User: How can a small helical binder grip a surface where aromatic and aliphatic side chains lie among charged ones? The target is a TIGR02391 family protein from Antarcticimicrobium sediminis, and the minibinder has 75 residues.

Target sequence: MARRLNKDLLHPAIAEKVWLAFVRGDFAEAVFTAMCTVEVAVREAGGLAQKQVGTKLMQAAFGQGGPLRDPEANAAEQDRLMHLFIGAMGSYKNPYSHRNVALEDAGEATEIVTLARHLLRIVDARRPALQERQTDEA

Starting binder: SEFKRLKAENDRLIDEIEKLHEKVPFSGLEEEIFDHLDYAFRYNLSKGDEKKQIKALEEMIKILKKIIEKLKAKQ

Reply: It has to cover nonpolar groups while leaving charges either paired or in water. The site is mostly helical, with the target's Trp19, Leu20, Phe22 and Val23 near Glu16 and Arg24. Every structure and binding effect here comes from computation, and none is measured. Each mutant is built on and compared with the incumbent, the best design so far.

User: In the binder's second helix, Phe41 rests against the target's Phe22 and Thr110. What does F41L do?

Reply: It gives a predicted loss, so Phe41 stays. The mutant has no reliable placement on the target. Leucine is still hydrophobic, but it probably cannot replace the ring's broad, flat surface.

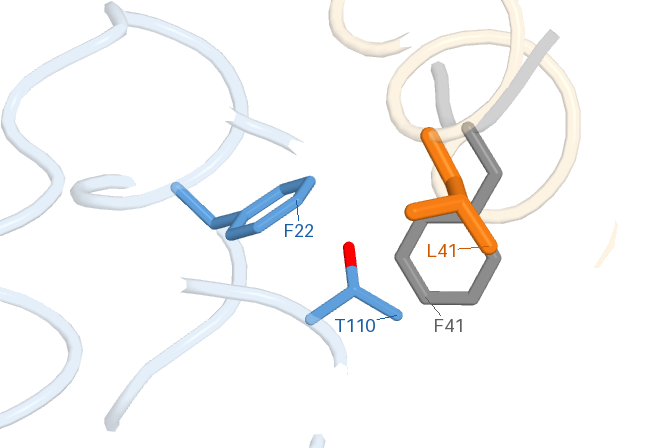
F41L near the target's Phe22 and Thr110, with the designs superimposed, the old side chain gray, the new one orange and target residues blue. Dashes in these pictures mark polar contacts in a single prediction; only those that persist from model to model count as bonds in the text.

User: In the same helix, Asp38 grazes the target's Arg4 and Leu5, while Ala40 has no consistent contact. What about D38E with A40M?

Reply: Computed binding goes up, and this mutant becomes the incumbent. The binder shifts: Glu38 forms a salt bridge with the target's Arg117, and Met40 packs against its Phe22. Binder His21 also reaches target Leu20, and binder Arg42 no longer sits near the like-charged target Arg4. Longer side chains plausibly help, though neither substitution can be credited alone.

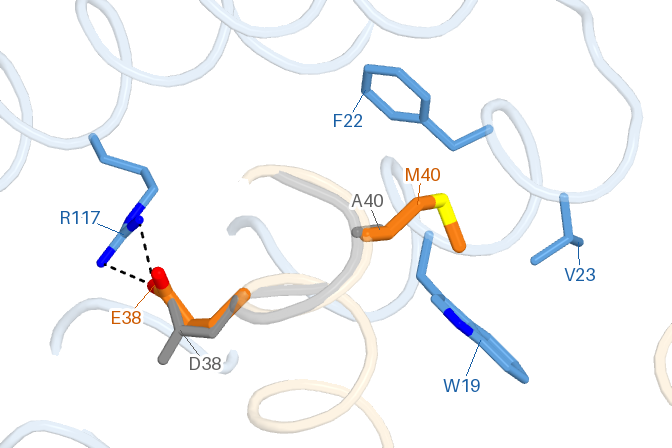
D38E and A40M with the target's Trp19, Phe22, Val23 and Arg117, the designs superimposed.

User: Farther along the helix, Asn44 touches the target's Ala106. How does N44G fare?

Reply: The predicted loss is large, and Asn44 is kept. No dependable binding arrangement emerges. Glycine removes the side chain and tends to destabilize helices, and either effect could be responsible.

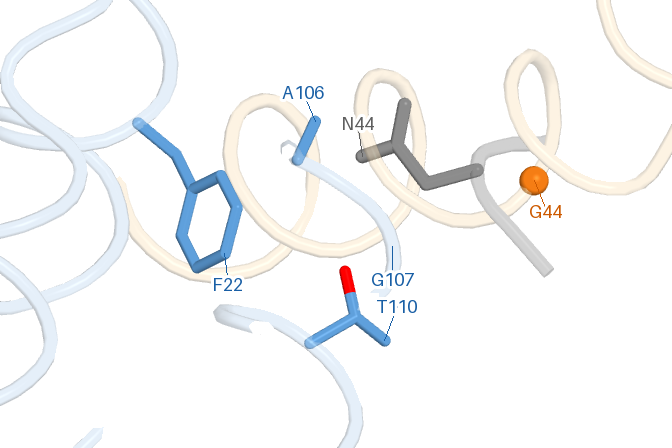
N44G with the target's Phe22, Ala106, Gly107 and Thr110, the designs superimposed.

User: Ile33, early in that helix, leans on the target's Trp19. What happens with I33S?

Reply: Computed binding drops sharply, so the incumbent stands. The mutant's position on the target is uncertain. Small, polar serine presumably cannot cover the indole ring as isoleucine does.

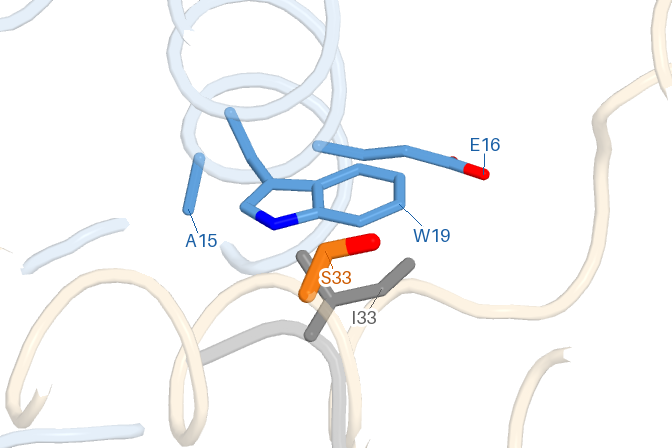
I33S beside the target's Ala15, Glu16 and Trp19.

User: Its neighbor Phe34 now lies against the target's Lys7 and Ala15. And F34I?

Reply: That brings a predicted gain and a new incumbent. Ile34 packs against the target's Leu9. A less bulky side chain may fit this spot more easily than the ring, although the contacts alone do not settle the reason.

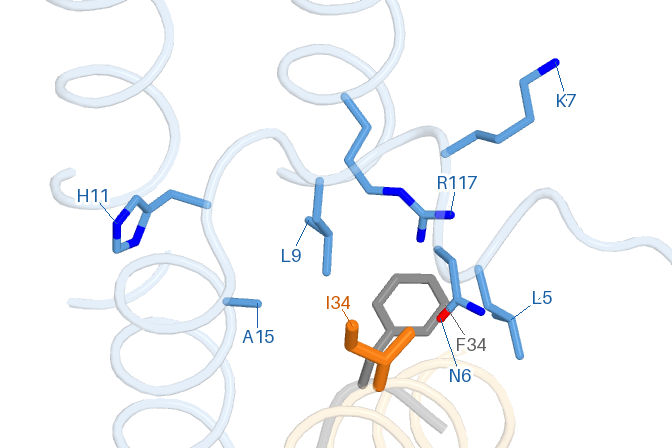
F34I among target residues including Lys7, Leu9 and Ala15.

User: Glu59, in the third helix, has no regular contact with the target. What does E59K do?

Reply: Computed binding is essentially unchanged, and Glu59 remains. Lys59 also stays clear of the target, which probably explains why the charge reversal matters so little.

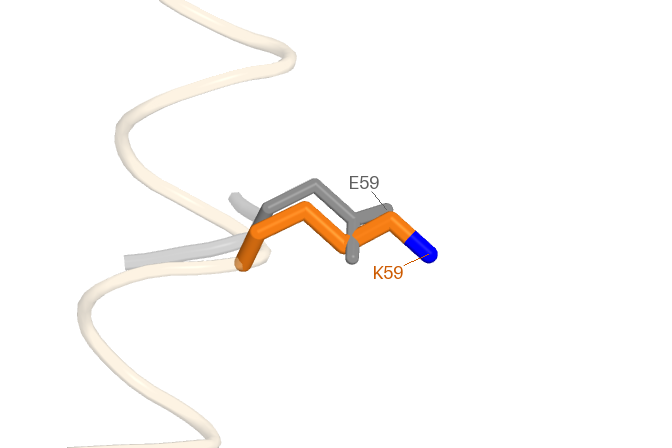
E59K, with no target residue close enough to be drawn.

User: Glu38 pairs with the target's Arg117. How about E38R?

Reply: The prediction stays about level, so Glu38 is retained. The salt bridge disappears, Arg38 sits near the target's positive Arg4, and binder Phe41 loses touch with target Thr114. That looks unfavorable, so the bridge apparently contributes little, perhaps because water competes for both charges.

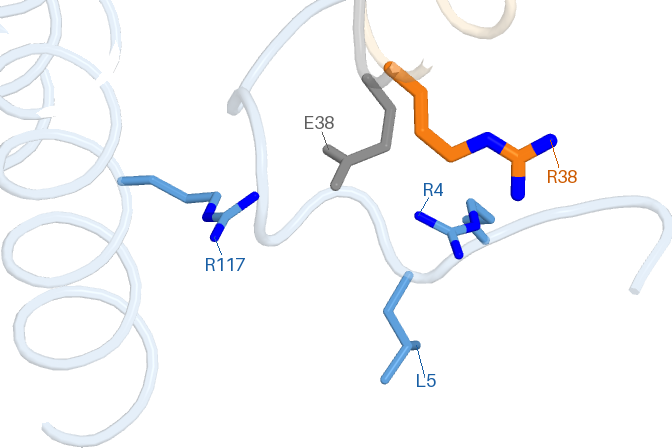
E38R with the target's Arg4, Leu5 and Arg117.

User: Ile34 contacts the target's Leu9. What follows from I34Q?

Reply: There is no clear predicted change, and the incumbent keeps Ile34. Gln34 lies against the target's Asp8 and hydrogen-bonds to the backbone of its Leu10, while the binder's Glu38 loses its salt bridge. Position 34 seems able to use polar as well as nonpolar contacts.

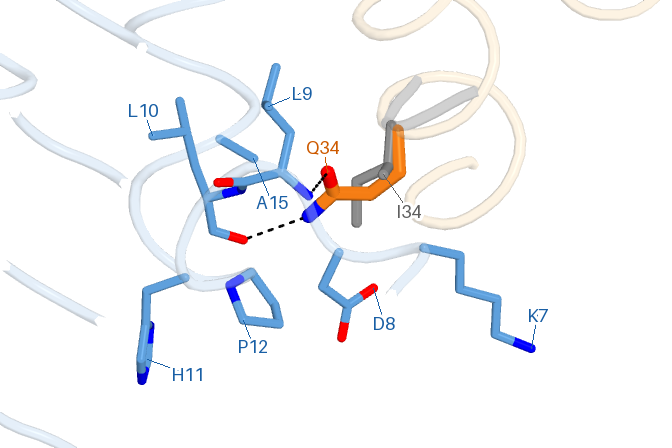
I34Q near target residues including Asp8, Leu9 and Leu10.

User: Glu18, in the first helix, only brushes the target's Val23 and Arg24. Asn44 touches its Ala106 and now hydrogen-bonds to its Thr110. What about E18K with N44M?

Reply: Computed binding goes down, and neither is adopted. Lys18 packs against the target's Val23, Met44 against its Ala106 and Thr110, and the binder's Ile17 and His36 pick up contact with target Trp19. The missing hydrogen bond, or a positive charge near target Arg24, could outweigh that extra packing.

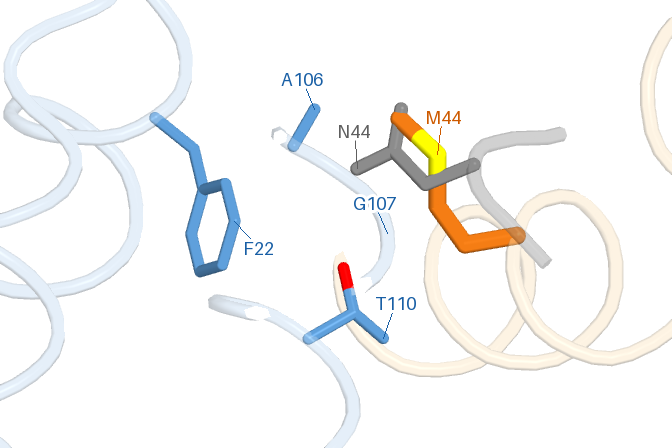
N44M with the target's Phe22, Ala106, Gly107 and Thr110.

User: Phe41 now spans the target's Phe22, Thr110, Val113 and Thr114, while Glu18 only skims the surface. What comes of E18Q with F41S?

Reply: A large predicted loss leaves the incumbent in place. The binder finds no convincing position. Removing the ring is the likelier cause, given F41L, but the effect of Gln18 is not separated out.

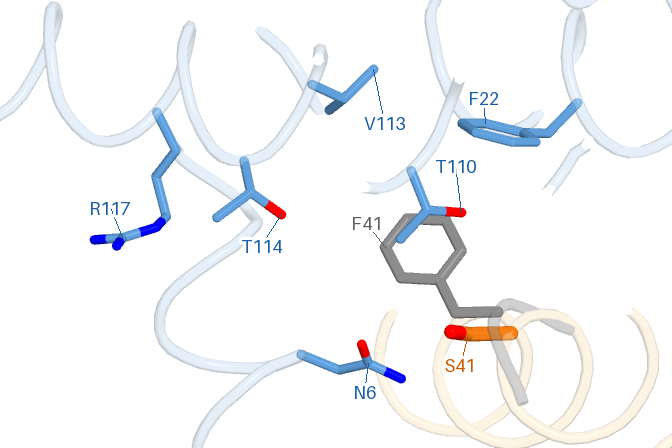
F41S among target residues including Phe22, Thr110, Val113 and Thr114.

User: Met40 sits against the target's Phe22. How does M40K compare?

Reply: Computed binding falls steeply, so Met40 stays. The binder sits differently, and Lys40 has no lasting target contact. Lysine is similarly long and flexible, so the likely trouble is the cost of burying its charge against an aromatic patch.

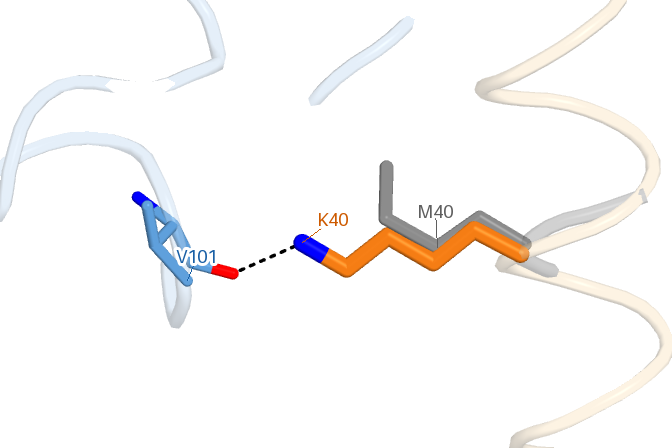
M40K with the target's Val101, the designs superimposed.

User: Ile14, in the first helix, touches the target's Val23, and Ile34 touches its Leu9. What about I14F with I34E?

Reply: Predicted binding holds roughly steady, and the pair is not carried forward. Phe14 reaches the target's Trp19 as well as Val23, Glu34 still lies against its Leu9, and binder Glu18 pairs with target Arg24. Both positions may be tolerant, or opposing effects may cancel.

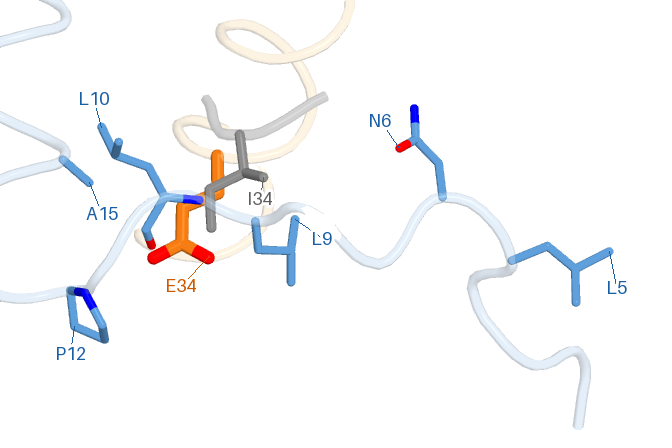
I34E near target residues including Leu9, Leu10 and Ala15.

User: Leu37, midway along the second helix, packs against the target's Trp19, and Asn44 meets its Ala106 and Thr110. What do L37Y and N44Y do together?

Reply: They produce a large predicted loss and are dropped. No trustworthy arrangement is found. Either tyrosine might be too bulky for its place, and Tyr44 also removes the amide that bonded to the target's Thr110.

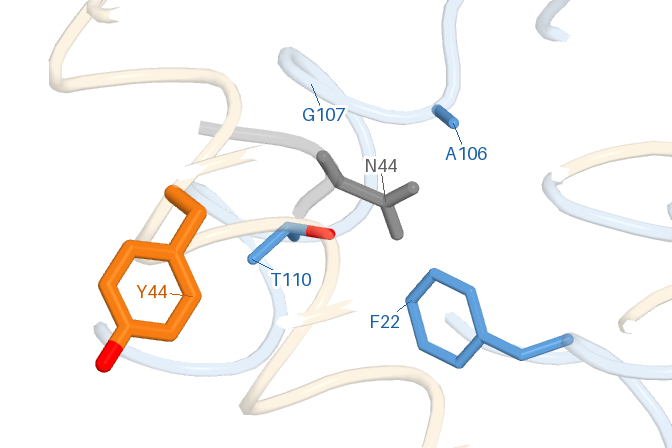
N44Y with the target's Phe22, Ala106, Gly107 and Thr110, the designs superimposed.

User: Phe26, in a binder loop, covers the target's Glu16, Trp19 and Leu20, and Phe41 covers the patch around its Phe22. What happens with F26L and F41Q?

Reply: Computed binding goes far down, and both phenylalanines stay. Leu26 keeps the same neighbors and adds a backbone hydrogen bond to target Glu16, but Gln41 touches only target Thr110. The binder's Ile17 and His36 gain contact with target Trp19, and its Glu18 pairs with target Arg24. These additions apparently cannot make up for the lost aromatic surface.

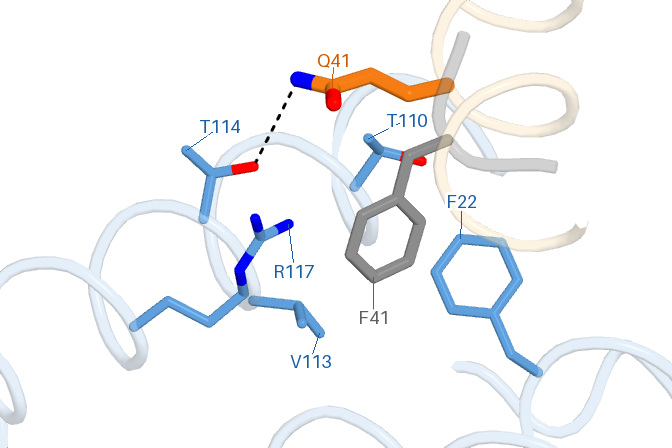
F41Q with the target's Phe22, Thr110, Val113, Thr114 and Arg117.

User: Tyr39, in the second helix, has no steady partner on the target, while Phe26 has its Glu16, Trp19 and Leu20. How do F26Y and Y39E fare?

Reply: The result is a large predicted loss, so the incumbent remains. Tyr26 touches the same residues, and Glu39 makes no consistent contact, so the contacts do not explain it. A poorly accommodated hydroxyl or an effect of Glu39 on the binder itself is possible.

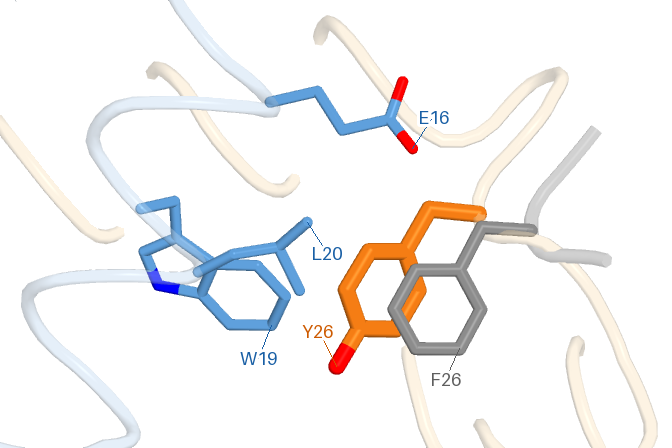
F26Y beside the target's Glu16, Trp19 and Leu20.

User: Leu37 rests on the target's Trp19, and Phe41 on its Phe22, Thr110, Val113 and Thr114. What about L37S with F41W?

Reply: Computed binding declines heavily, and neither is kept. Ser37 touches the target's Leu10 instead, and Trp41 retains only its Thr110. Binder Glu30, Ile33 and Glu38 lose their respective contacts with target Pro12, Glu16 and Arg117, though binder His36 gains one with Trp19. A bigger ring alongside a smaller neighbor probably fits this surface poorly.

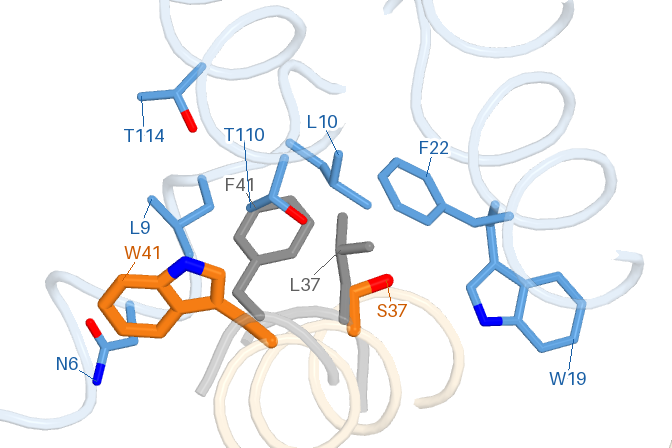
L37S and F41W among target residues including Leu10, Trp19, Phe22 and Thr110.

User: With Phe41 on that same patch, what does F41Q do alone?

Reply: It gives a predicted loss, and Phe41 remains. The binder adopts another position, with Gln41 hydrogen-bonding to the target's Asp105 and touching its Ala106. An amide seems a poor stand-in for the ring. The loss is milder than with F26L included, which suggests Phe26 matters too.

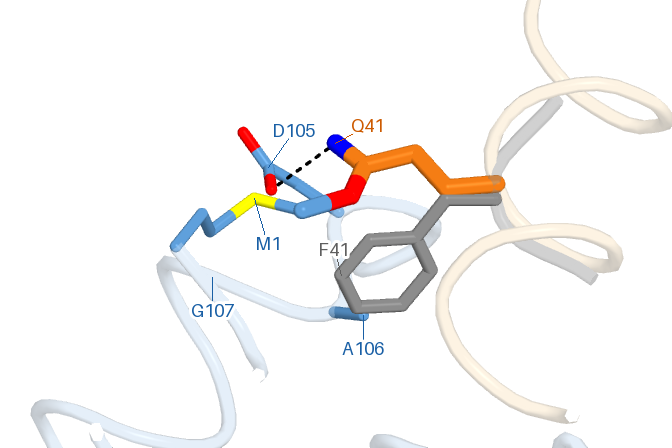
F41Q with the target's Met1, Asp105, Ala106 and Gly107, the designs superimposed.

User: Glu18 makes glancing contact with the target's Val23 and Arg24, and Asp35, in the second helix, has no regular partner. What about E18L with D35E?

Reply: Computed binding goes up, making this the incumbent. Leu18 packs against the target's Arg24, while Glu35 has no steady contact. Binder Met40 extends to target Val23, and binder Phe41 loses target Thr114. Leucine may suit the hydrocarbon stretch of arginine, and glutamate favors helices more than aspartate does, so either could contribute.

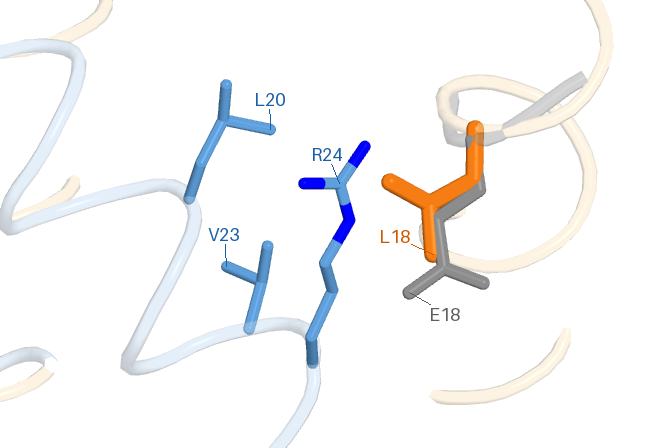
E18L with the target's Leu20, Val23 and Arg24.

User: Which design comes out best overall?

Reply: That last mutant, which carries E18L, F34I, D35E, D38E and A40M. It shows a large predicted gain over the start, and its interface is modelled with confidence.

Final binder: SEFKRLKAENDRLIDEILKLHEKVPFSGLEEEIIEHLEYMFRYNLSKGDEKKQIKALEEMIKILKKIIEKLKAKQ

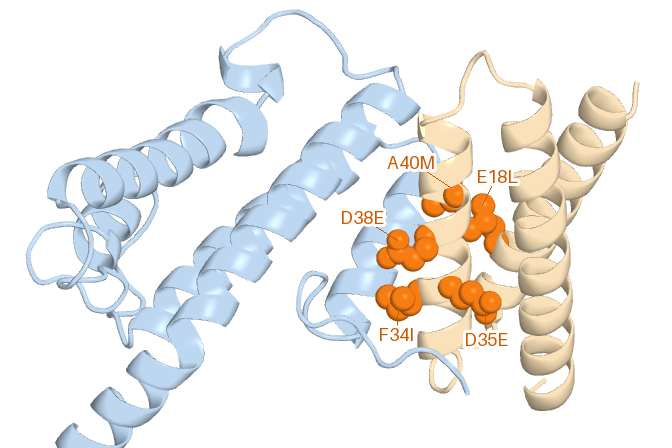
The whole final complex, with the target pale blue, the binder pale orange and side chains that differ from the start shown as orange spheres.

User: So what does this target want from a binder?

Reply: The predictions favor close nonpolar cover of the target's Trp19 and Phe22. Around Trp19, that means the binder's Phe26, Ile33 and Leu37, with His36 supplying a hydrogen bond. Around Phe22, it means uncharged Met40 and the ring of Phe41, which also reaches target Thr110 and Val113. Binder Asn44 adds a compact amide that bonds to Thr110, and Leu18 lies against target Arg24. The evidence for positions 18, 26 and 37 is less direct, since they change only in pairs.

Other positions look more flexible. Isoleucine is favored over phenylalanine at 34, but glutamine does about as well, and positions 38 and 59 tolerate charge reversal. The predictions argue against serine at 33, lysine at 40, glycine at 44 and giving up phenylalanine at 41, even for another hydrophobic side chain.